Student: What stands out at this site is a cysteine in a loop, held between an aspartate and an arginine, with more acids close by. The target is the Halobacterial output domain-containing protein, and the binder is a nanobody. Here are the two sequences, both numbered straight along the chain rather than by an antibody scheme.
Target: MSTTITLEPADEIPADCRVCHYDELGESAKARLPALTRGPPDSDESSGRQTATADDAFLESLGDCDLVKFTDYYVLSVD
Starting nanobody: QVQLQESGGGLVQPGGSLRLSCAASGTGAHLYIMGWYRQAPGKERELVASIFARGRTSYAESVEGRFTISRDNVKNTLYLQMNSLKPEDTAMYYCRDQIRNSWGQGTQVTVSS

Predicted starting complex, target first:
Amino acid sequence: MSTTITLEPADEIPADCRVCHYDELGESAKARLPALTRGPPDSDESSGRQTATADDAFLESLGDCDLVKFTDYYVLSVD
Amino acid sequence: QVQLQESGGGLVQPGGSLRLSCAASGTGAHLYIMGWYRQAPGKERELVASIFARGRTSYAESVEGRFTISRDNVKNTLYLQMNSLKPEDTAMYYCRDQIRNSWGQGTQVTVSS
């Protein structure tokens, strides 16, 4: 059984959100987030959501954050 | 594009209960950070409850302990369970996708003796 994570850019930061900056994340997240936040080369205004399977190490490295700040703010969802 | 549709409003006596639903549809109908807002006549729209992408919740002081926000990500549906309703809860209730800034059309809740 694999777990899926989703990242989507956020223009607005809702109240009471926990925002984690890239530097606060564990090593697995630091290694993978740059590629996940870039999106496909031909992305434009209608894209930006990235989905990937995640192992336990990746999930642990993300902590309990609602949003992640790297180049932009991204909402983090785990399914 | 996400479309939101509220339901479950109505007329209820003080002390009663209602459960509101907000169904999300359309491409990318994932529920991330969602909120319920309400607007009484002549007042500004106010945030009532929020649910965050990983399940944490937050409530306005005026409804804490009486209202419960929840989400079903299989059905892409947001809920608001409203208990111990008071006349001051009378308002149009809206769901909002706070990441995409999308709003539903609203459902009326009226609490009257």
How does the nanobody meet that cysteine, and how sure is any of this?

Tutor: The cysteine is the target's Cys17, and the binder's Phe52, in CDR2, packs against it and its neighbour Asp16. Structures and binding effects here are all computed inferences; none is an observation. Around that spot, the binder's arginines face target acids: Arg56 pairs with Asp66, Arg96 with Glu12 and Arg100 with Glu8. The starting design is the first running best.

Student: Take p.Tyr32Lys with p.Ile33Leu, both in CDR1. What happens?

Tutor: The pair is predicted to leave binding about unchanged, so the starting design stays the running best. Tyr32 packs on the target's Thr6, Glu8, Val75 and Ser77 and hydrogen-bonds to Glu8. Lys32 loses all of that and lies near Arg49, a like charge. Leu33 keeps Ile33's contact with Pro14 but not the one with Val75, and the binder's Ile99 lets go of Ala10 and Pro14. New contacts from the binder's Ser50 and Ser58 to Asp16, and from Arg56 to Arg18, may offset the losses.

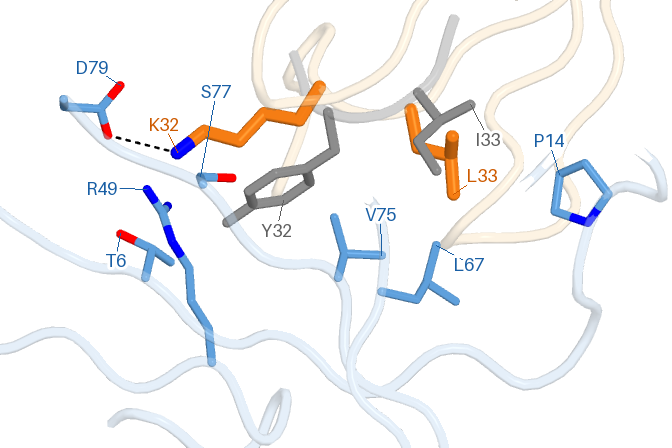
p.Tyr32Lys and p.Ile33Leu near the target's Thr6, Arg49, Val75 and Ser77, with old side chains gray, new ones orange and target residues blue. Throughout, dashed lines are the polar contacts of just the one model drawn; the text follows the consensus of the predictions, so the two can differ.

Student: Now p.His30Ala in CDR1 with p.Ala53Leu in CDR2, again on the starting design?

Tutor: This variant is predicted to diminish binding, and it is not kept. His30 only grazes the target's Asp79, while Ala53 packs on Ser77. The model does not place either new side chain reliably. Leucine is much bulkier than alanine, so crowding at position 53 is a possible reason.

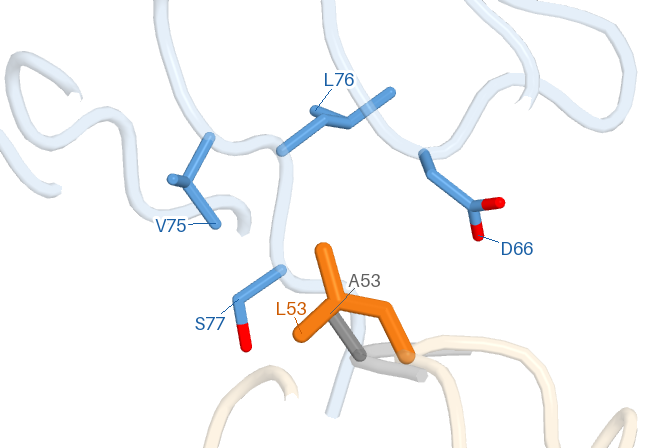
p.Ala53Leu beside the target's Val75, Leu76 and Ser77.

Student: And p.Arg54Thr in CDR2 together with p.Ile99Leu in CDR3?

Tutor: Binding is again predicted to diminish, and the running best stands. Arg54 hydrogen-bonds to the backbone of the target's Gly63 and Cys65 and packs on Asp64 and Leu76. Ile99 packs on Ala10, Pro14 and Val75. The new contacts are uncertain, but threonine is far shorter than arginine and probably cannot replace its reach.

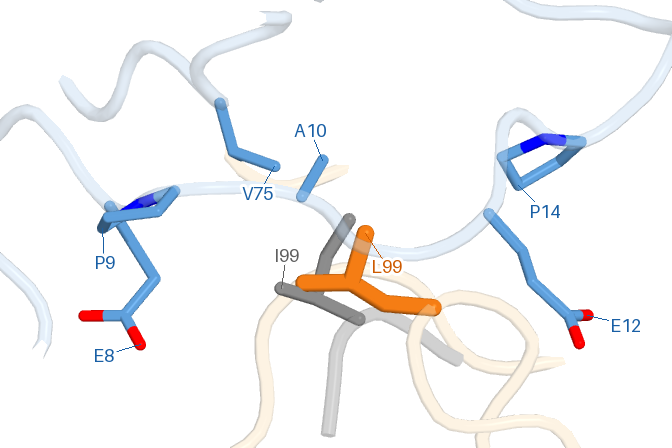
p.Ile99Leu among the target's Ala10, Pro14 and Val75.

Student: What about two milder CDR3 substitutions, p.Ile99Val and p.Arg100Lys?

Tutor: Together they are predicted to make next to no difference, so nothing is carried forward. Ile99 has the nonpolar contacts just described, and Arg100 forms a salt bridge with the target's Glu8 while sitting near Arg49. The modelled pose is too unsure to show what Val99 and Lys100 touch. Each keeps its predecessor's character, one nonpolar and one positively charged, which may be why little changes.

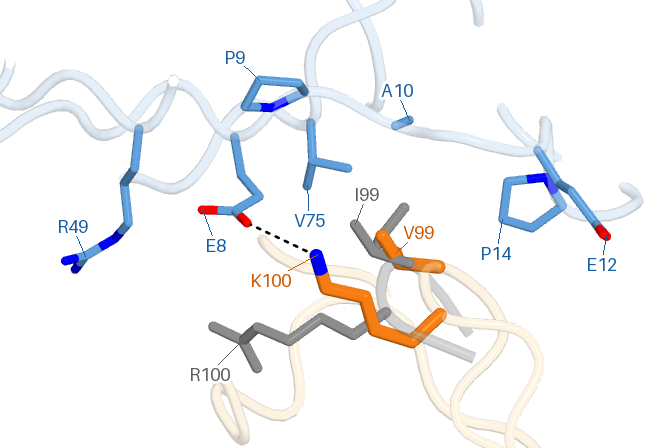
p.Ile99Val and p.Arg100Lys near the target's Glu8, Ala10, Pro14 and Arg49.

Student: Then p.Arg56Ser in CDR2 with p.Gln98Met in CDR3?

Tutor: Predicted binding holds roughly level, and the starting design remains the running best. Arg56 hydrogen-bonds to the backbone of the target's Asp16 and forms a salt bridge with Asp66; Ser56 has no lasting contact. Met98 still packs on Pro14, as Gln98 does. Phe52 also loses Asp66, and Arg96 loses its salt bridge with Glu12. These contacts show only losses, so they do not explain the level result.

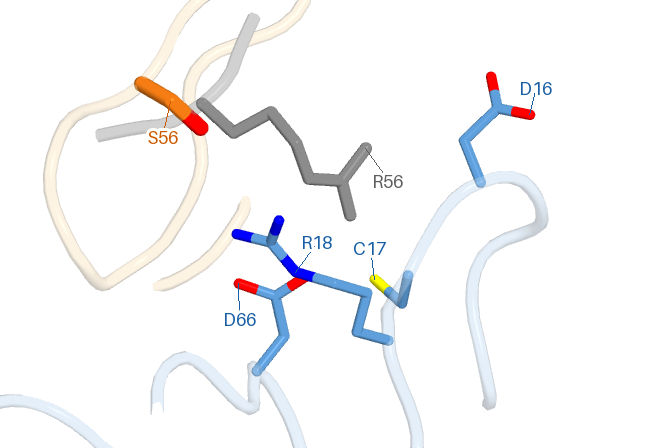
p.Arg56Ser near the target's Asp16, Cys17, Arg18 and Asp66.

Student: How does p.Ile33Val with p.Arg54Ser fare?

Tutor: It is predicted to diminish binding, and it is dropped. Ile33 packs on the target's Pro14 and Val75, and Arg54 holds the Gly63 and Cys65 backbone. No dependable contacts are modelled for the replacements. Serine, like threonine before it, is probably too short to do arginine's work at 54.

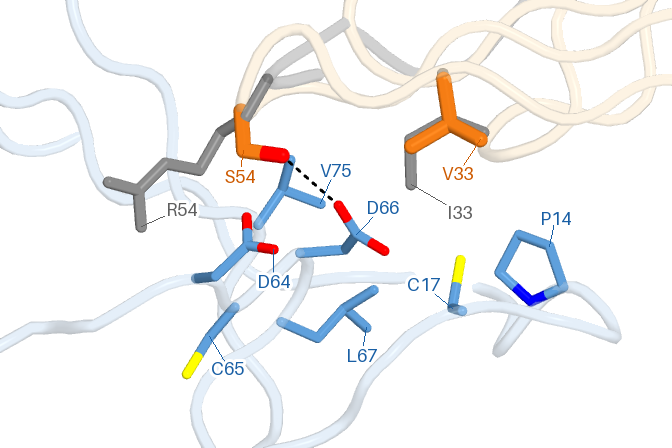
p.Ile33Val and p.Arg54Ser near the target's Pro14, Asp64, Cys65 and Val75.

Student: Next, p.Ile33Pro in CDR1 and p.Ile99His in CDR3?

Tutor: A loss of binding is predicted here too, with no change to the running best. Both isoleucines pack on the target's Pro14 and Val75, and Ile99 also reaches Ala10. Where the new residues settle is unclear. Histidine is more polar than isoleucine, so it may suit these nonpolar neighbours less well.

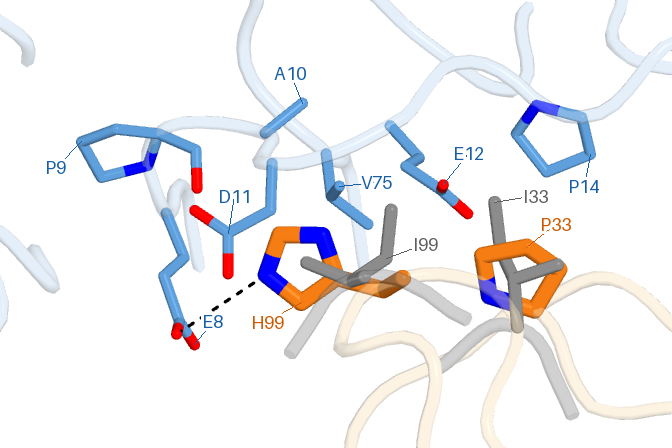
p.Ile33Pro and p.Ile99His near the target's Ala10, Pro14 and Val75.

Student: Suppose position 33 gets something large: p.Ile33Trp, with p.Arg56Asn in CDR2?

Tutor: That variant is predicted to diminish binding, and the starting design stays in place. Ile33 gives up its known packing on the target's Pro14 and Val75, and Arg56 its salt bridge with Asp66, with no trustworthy view of what follows. Since losing Arg56 is tolerated alongside p.Gln98Met, tryptophan's size is a reasonable suspect, though the pair does not prove it.

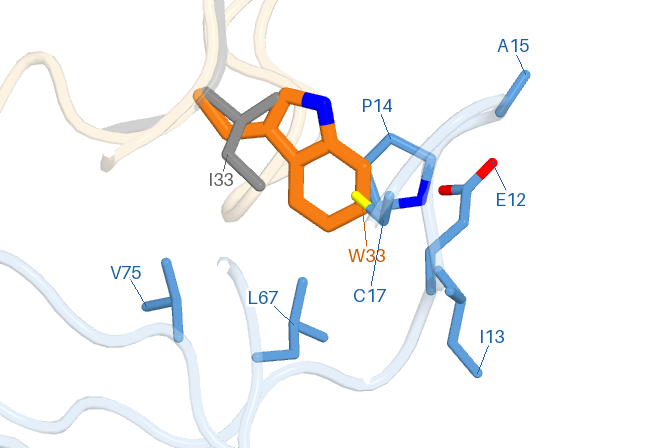
p.Ile33Trp laid onto the earlier design's pose, near the target's Pro14, Cys17 and Val75.

Student: Here are three at once: p.Phe52Tyr in CDR2, with p.Gln98Arg and p.Asn101Ser in CDR3?

Tutor: The trio is predicted to boost binding and becomes the new running best. Tyr52 keeps Phe52's packing on the target's Asp16, Cys17 and Asp66 and adds a hydrogen bond to Asp16. Arg98 still packs on Pro14 and gains a salt bridge with Asp16. Ser101 packs on and hydrogen-bonds to Glu12, which Asn101 scarcely meets. Ile33 now touches Cys17, though it and Ile99 leave Pro14. The added polar partners for acids probably help, but the credit cannot be divided among the three.

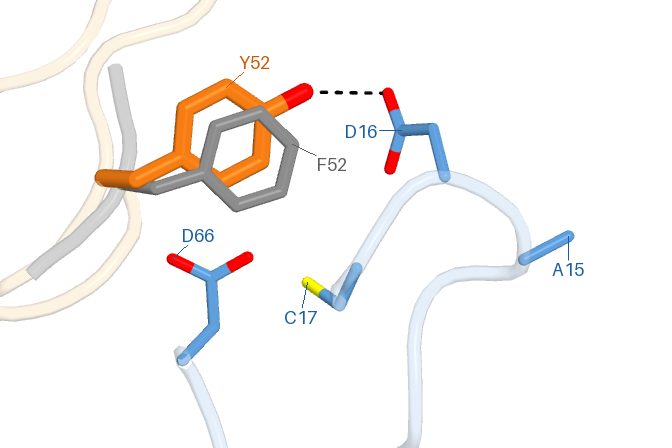
p.Phe52Tyr beside the target's Asp16, Cys17 and Asp66.

Student: On that new design, what do p.Tyr32Phe, p.Ile33Leu and p.Arg100Val do?

Tutor: They are predicted to diminish binding greatly, so the variant is set aside. Tyr32 hydrogen-bonds to the target's Glu8, Arg100 forms a salt bridge with the same residue, and Ile33 packs on Cys17 and Val75. The new arrangement is not modelled with confidence. Still, phenylalanine lacks tyrosine's hydroxyl and valine lacks arginine's charge, so Glu8 probably loses both partners.

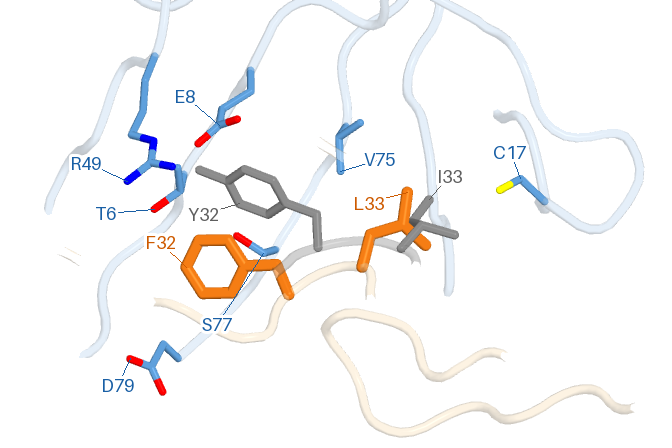
p.Tyr32Phe and p.Ile33Leu near the target's Thr6, Glu8, Cys17 and Val75.

Student: And p.Tyr32Lys again, this time with p.Arg100Tyr?

Tutor: Binding is predicted to diminish greatly, and the running best is unchanged. The two residues replaced are again the ones that meet the target's Glu8. The contacts of Lys32 and Tyr100 cannot be read with any certainty. Tyrosine carries no positive charge to renew Arg100's salt bridge, which may account for part of the drop.

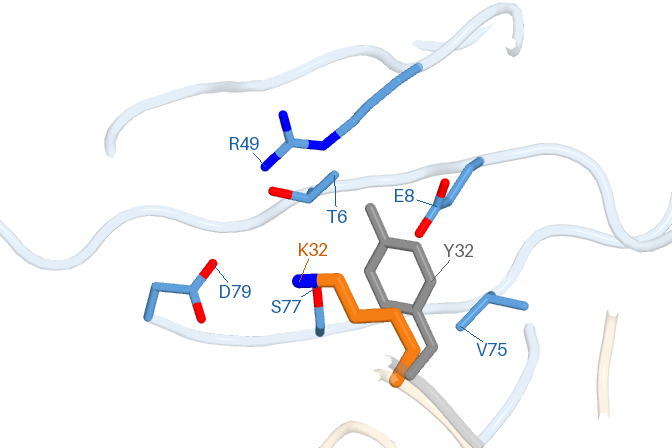
p.Tyr32Lys near the target's Glu8, Arg49 and Ser77.

Student: What if the residues at Asp16 change: p.Tyr52Val in CDR2 and p.Arg98Phe in CDR3?

Tutor: A large loss of binding is predicted, and neither substitution is kept. Tyr52 hydrogen-bonds to the target's Asp16 and packs on it, Cys17 and Asp66; Arg98 packs on Pro14 and pairs with Asp16. The replacements have no reliable placement, but both are nonpolar, so Asp16 likely loses its polar partners.

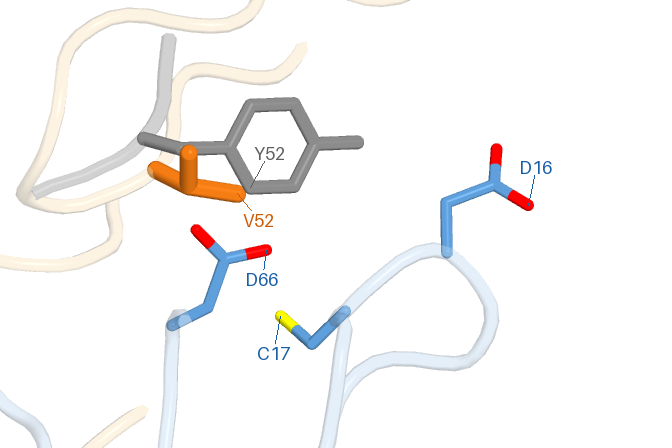
p.Tyr52Val beside the target's Asp16, Cys17 and Asp66.

Student: Is p.Tyr52Phe, back to the starting residue, gentler when joined with p.Arg100Tyr?

Tutor: It is still predicted to diminish binding, though less severely than the last variant, and the running best holds. Phe52 has no hydroxyl for the target's Asp16, and Tyr100 has no charge for Glu8. Either loss could matter; the pairing leaves them tangled, and the new pose is doubtful.

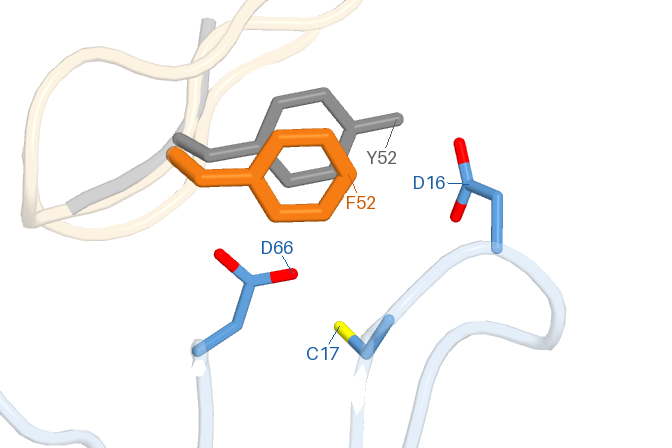
p.Tyr52Phe beside the target's Asp16, Cys17 and Asp66.

Student: Now p.Tyr32His in CDR1 with p.Ala53Gly in CDR2?

Tutor: This pair is predicted to boost binding greatly, and it becomes the running best. His32 keeps Tyr32's packing on the target's Thr6, Glu8, Val75 and Ser77 and hydrogen-bonds to both Glu8 and Ser77. Gly53 gives up packing on Ser77 but forms a backbone-to-backbone hydrogen bond with Val78. Elsewhere, Gly28's backbone bonds to Arg49, His30 trades Arg49 for Asp79 as its hydrogen-bond partner, and Arg54 reaches the backbone of Leu59. Glycine's small size may allow the closer backbone contact, but the two substitutions share the credit.

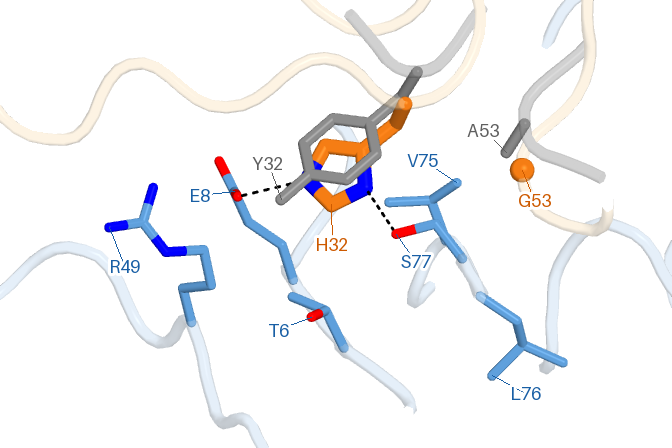
p.Tyr32His and p.Ala53Gly near the target's Glu8, Val75 and Ser77.

Student: From there, p.Ile33Tyr, p.Gly53Leu and p.Arg98Asn?

Tutor: Predicted binding diminishes greatly, and the variant goes no further. At stake are Ile33's packing on the target's Val75, Gly53's backbone bond with Val78, and Arg98's contacts with Pro14 and Asp16. The new contacts are unresolved. Leucine's bulk at 53 may hinder the backbone approach, in line with the earlier p.Ala53Leu variant, but three changes are mixed here.

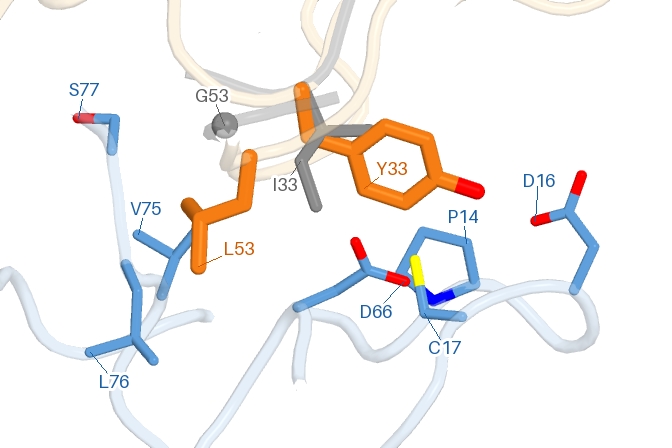
p.Ile33Tyr and p.Gly53Leu laid onto the earlier design's pose, near the target's Cys17, Val75 and Ser77.

Student: And p.Arg54Ile in CDR2 with p.Ser101Asp in CDR3?

Tutor: Together they are predicted to diminish binding, so the running best stays. Arg54 hydrogen-bonds to the backbone of the target's Leu59 and Gly63 and packs on Leu62 and Leu76; Ile54 packs only on Asp64 and Cys65. Ser101's hydrogen bond to Glu12 goes, and Asp101 hardly meets that residue. Arg96 also loses Glu12, Ile99 loses a backbone bond with Asp11, and His30 swaps Asp79 for Ser77. Aspartate and Glu12 are both negative, so repulsion may contribute.

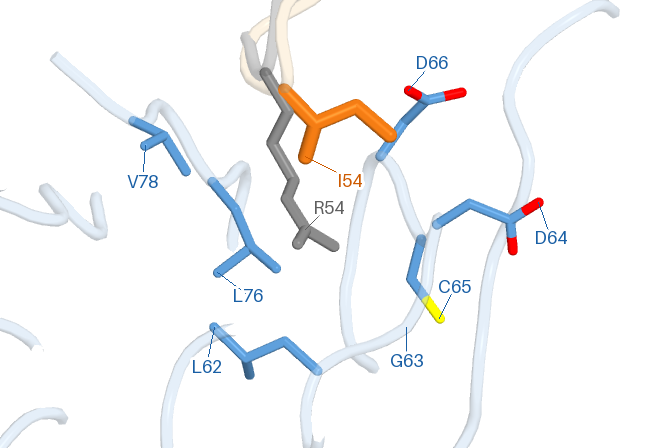
p.Arg54Ile near the target's Leu62, Gly63, Asp64 and Cys65.

Student: Two in CDR1: p.Ala29Glu and p.His30Tyr?

Tutor: They are predicted to boost binding, and the variant is the new running best. Tyr30 keeps His30's packing on the target's Arg49 and its hydrogen bond to Asp79, and adds packing on Thr6 and Ser77. Glu29, like Ala29, only skims Arg49. The binder's Asn73 loses a hydrogen bond to Asp79. Tyrosine's larger ring may supply the extra contact, though a contribution from Glu29 cannot be excluded.

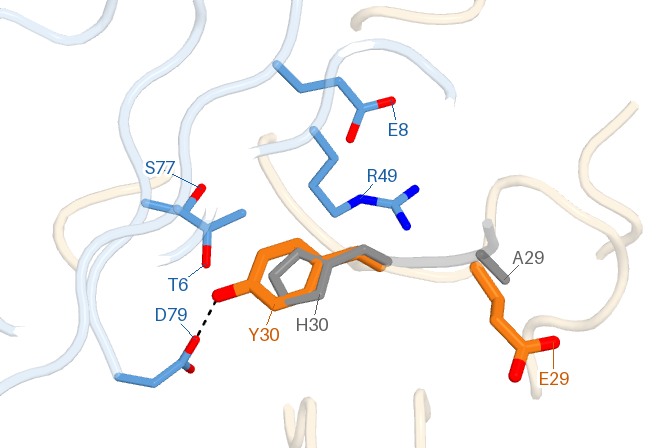
p.Ala29Glu and p.His30Tyr near the target's Thr6, Arg49, Ser77 and Asp79.

Student: On top of that, p.His32Ile in CDR1 and p.Tyr52Lys in CDR2?

Tutor: That is predicted to diminish binding greatly, and it is rejected. Ile32 still packs on the target's Glu8, Val75 and Ser77 but loses Thr6 and both hydrogen bonds. Lys52 gains a salt bridge with Asp66 and bonds to the backbone of Asp16, yet no longer packs on Asp16. Arg54 loses Leu59 and Leu62, while Arg56 switches from the backbone of Asp16 to that of Asp64. Isoleucine's side chain cannot hydrogen-bond, a likely part of the drop.

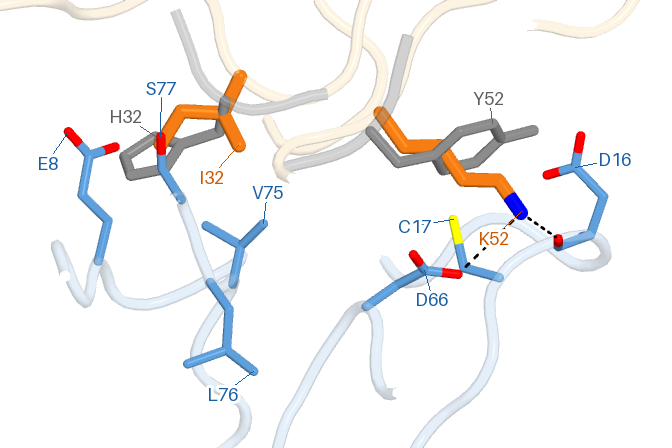
p.His32Ile and p.Tyr52Lys near the target's Glu8, Asp16, Cys17 and Asp66.

Student: Which design is the overall best, then?

Tutor: It is the one carrying p.Ala29Glu and p.His30Tyr on top of the earlier gains, predicted to bind far better than the starting design.
Final nanobody: QVQLQESGGGLVQPGGSLRLSCAASGTGEYLHIMGWYRQAPGKERELVASIYGRGRTSYAESVEGRFTISRDNVKNTLYLQMNSLKPEDTAMYYCRDRIRSSWGQGTQVTVSS

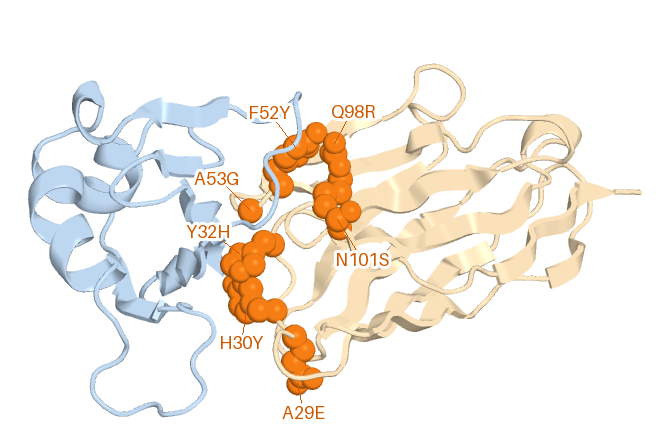
The whole final complex, with the target pale blue, the binder pale orange, and side chains that differ from the start as orange spheres.

Student: So what does this target want from a binder?

Tutor: The predictions favor polar and positively charged side chains set against its acids, with small or nonpolar ones between. At 32, facing Glu8 and Ser77, they favor an aromatic ring that can hydrogen-bond, histidine or tyrosine; phenylalanine and isoleucine appear only in losing variants, and lysine gives mixed results. At 52, tyrosine suits Asp16 and Cys17 better than phenylalanine, valine or lysine, as far as combined changes can show. Tyr30 adds contact near Arg49 and Asp79.

Arg54 looks hard to replace: threonine, serine and isoleucine all come with losses. Position 100 favors a positive charge for Glu8, with lysine tolerated, and Arg98 serves Asp16. Arg56 seems more negotiable, since serine there once costs little. Arg96 pairs with Glu12 but is never varied, so its worth is untested.

Keep 53 small, ideally glycine, because leucine falls short both times. Isoleucine remains the safe choice at 33 and 99, although valine passes at 99 and leucine at 33 gives mixed results. Avoid placing an acid at 101, beside Glu12, where serine does better. Most of these substitutions come in combination, so each lesson is a lead to test one change at a time.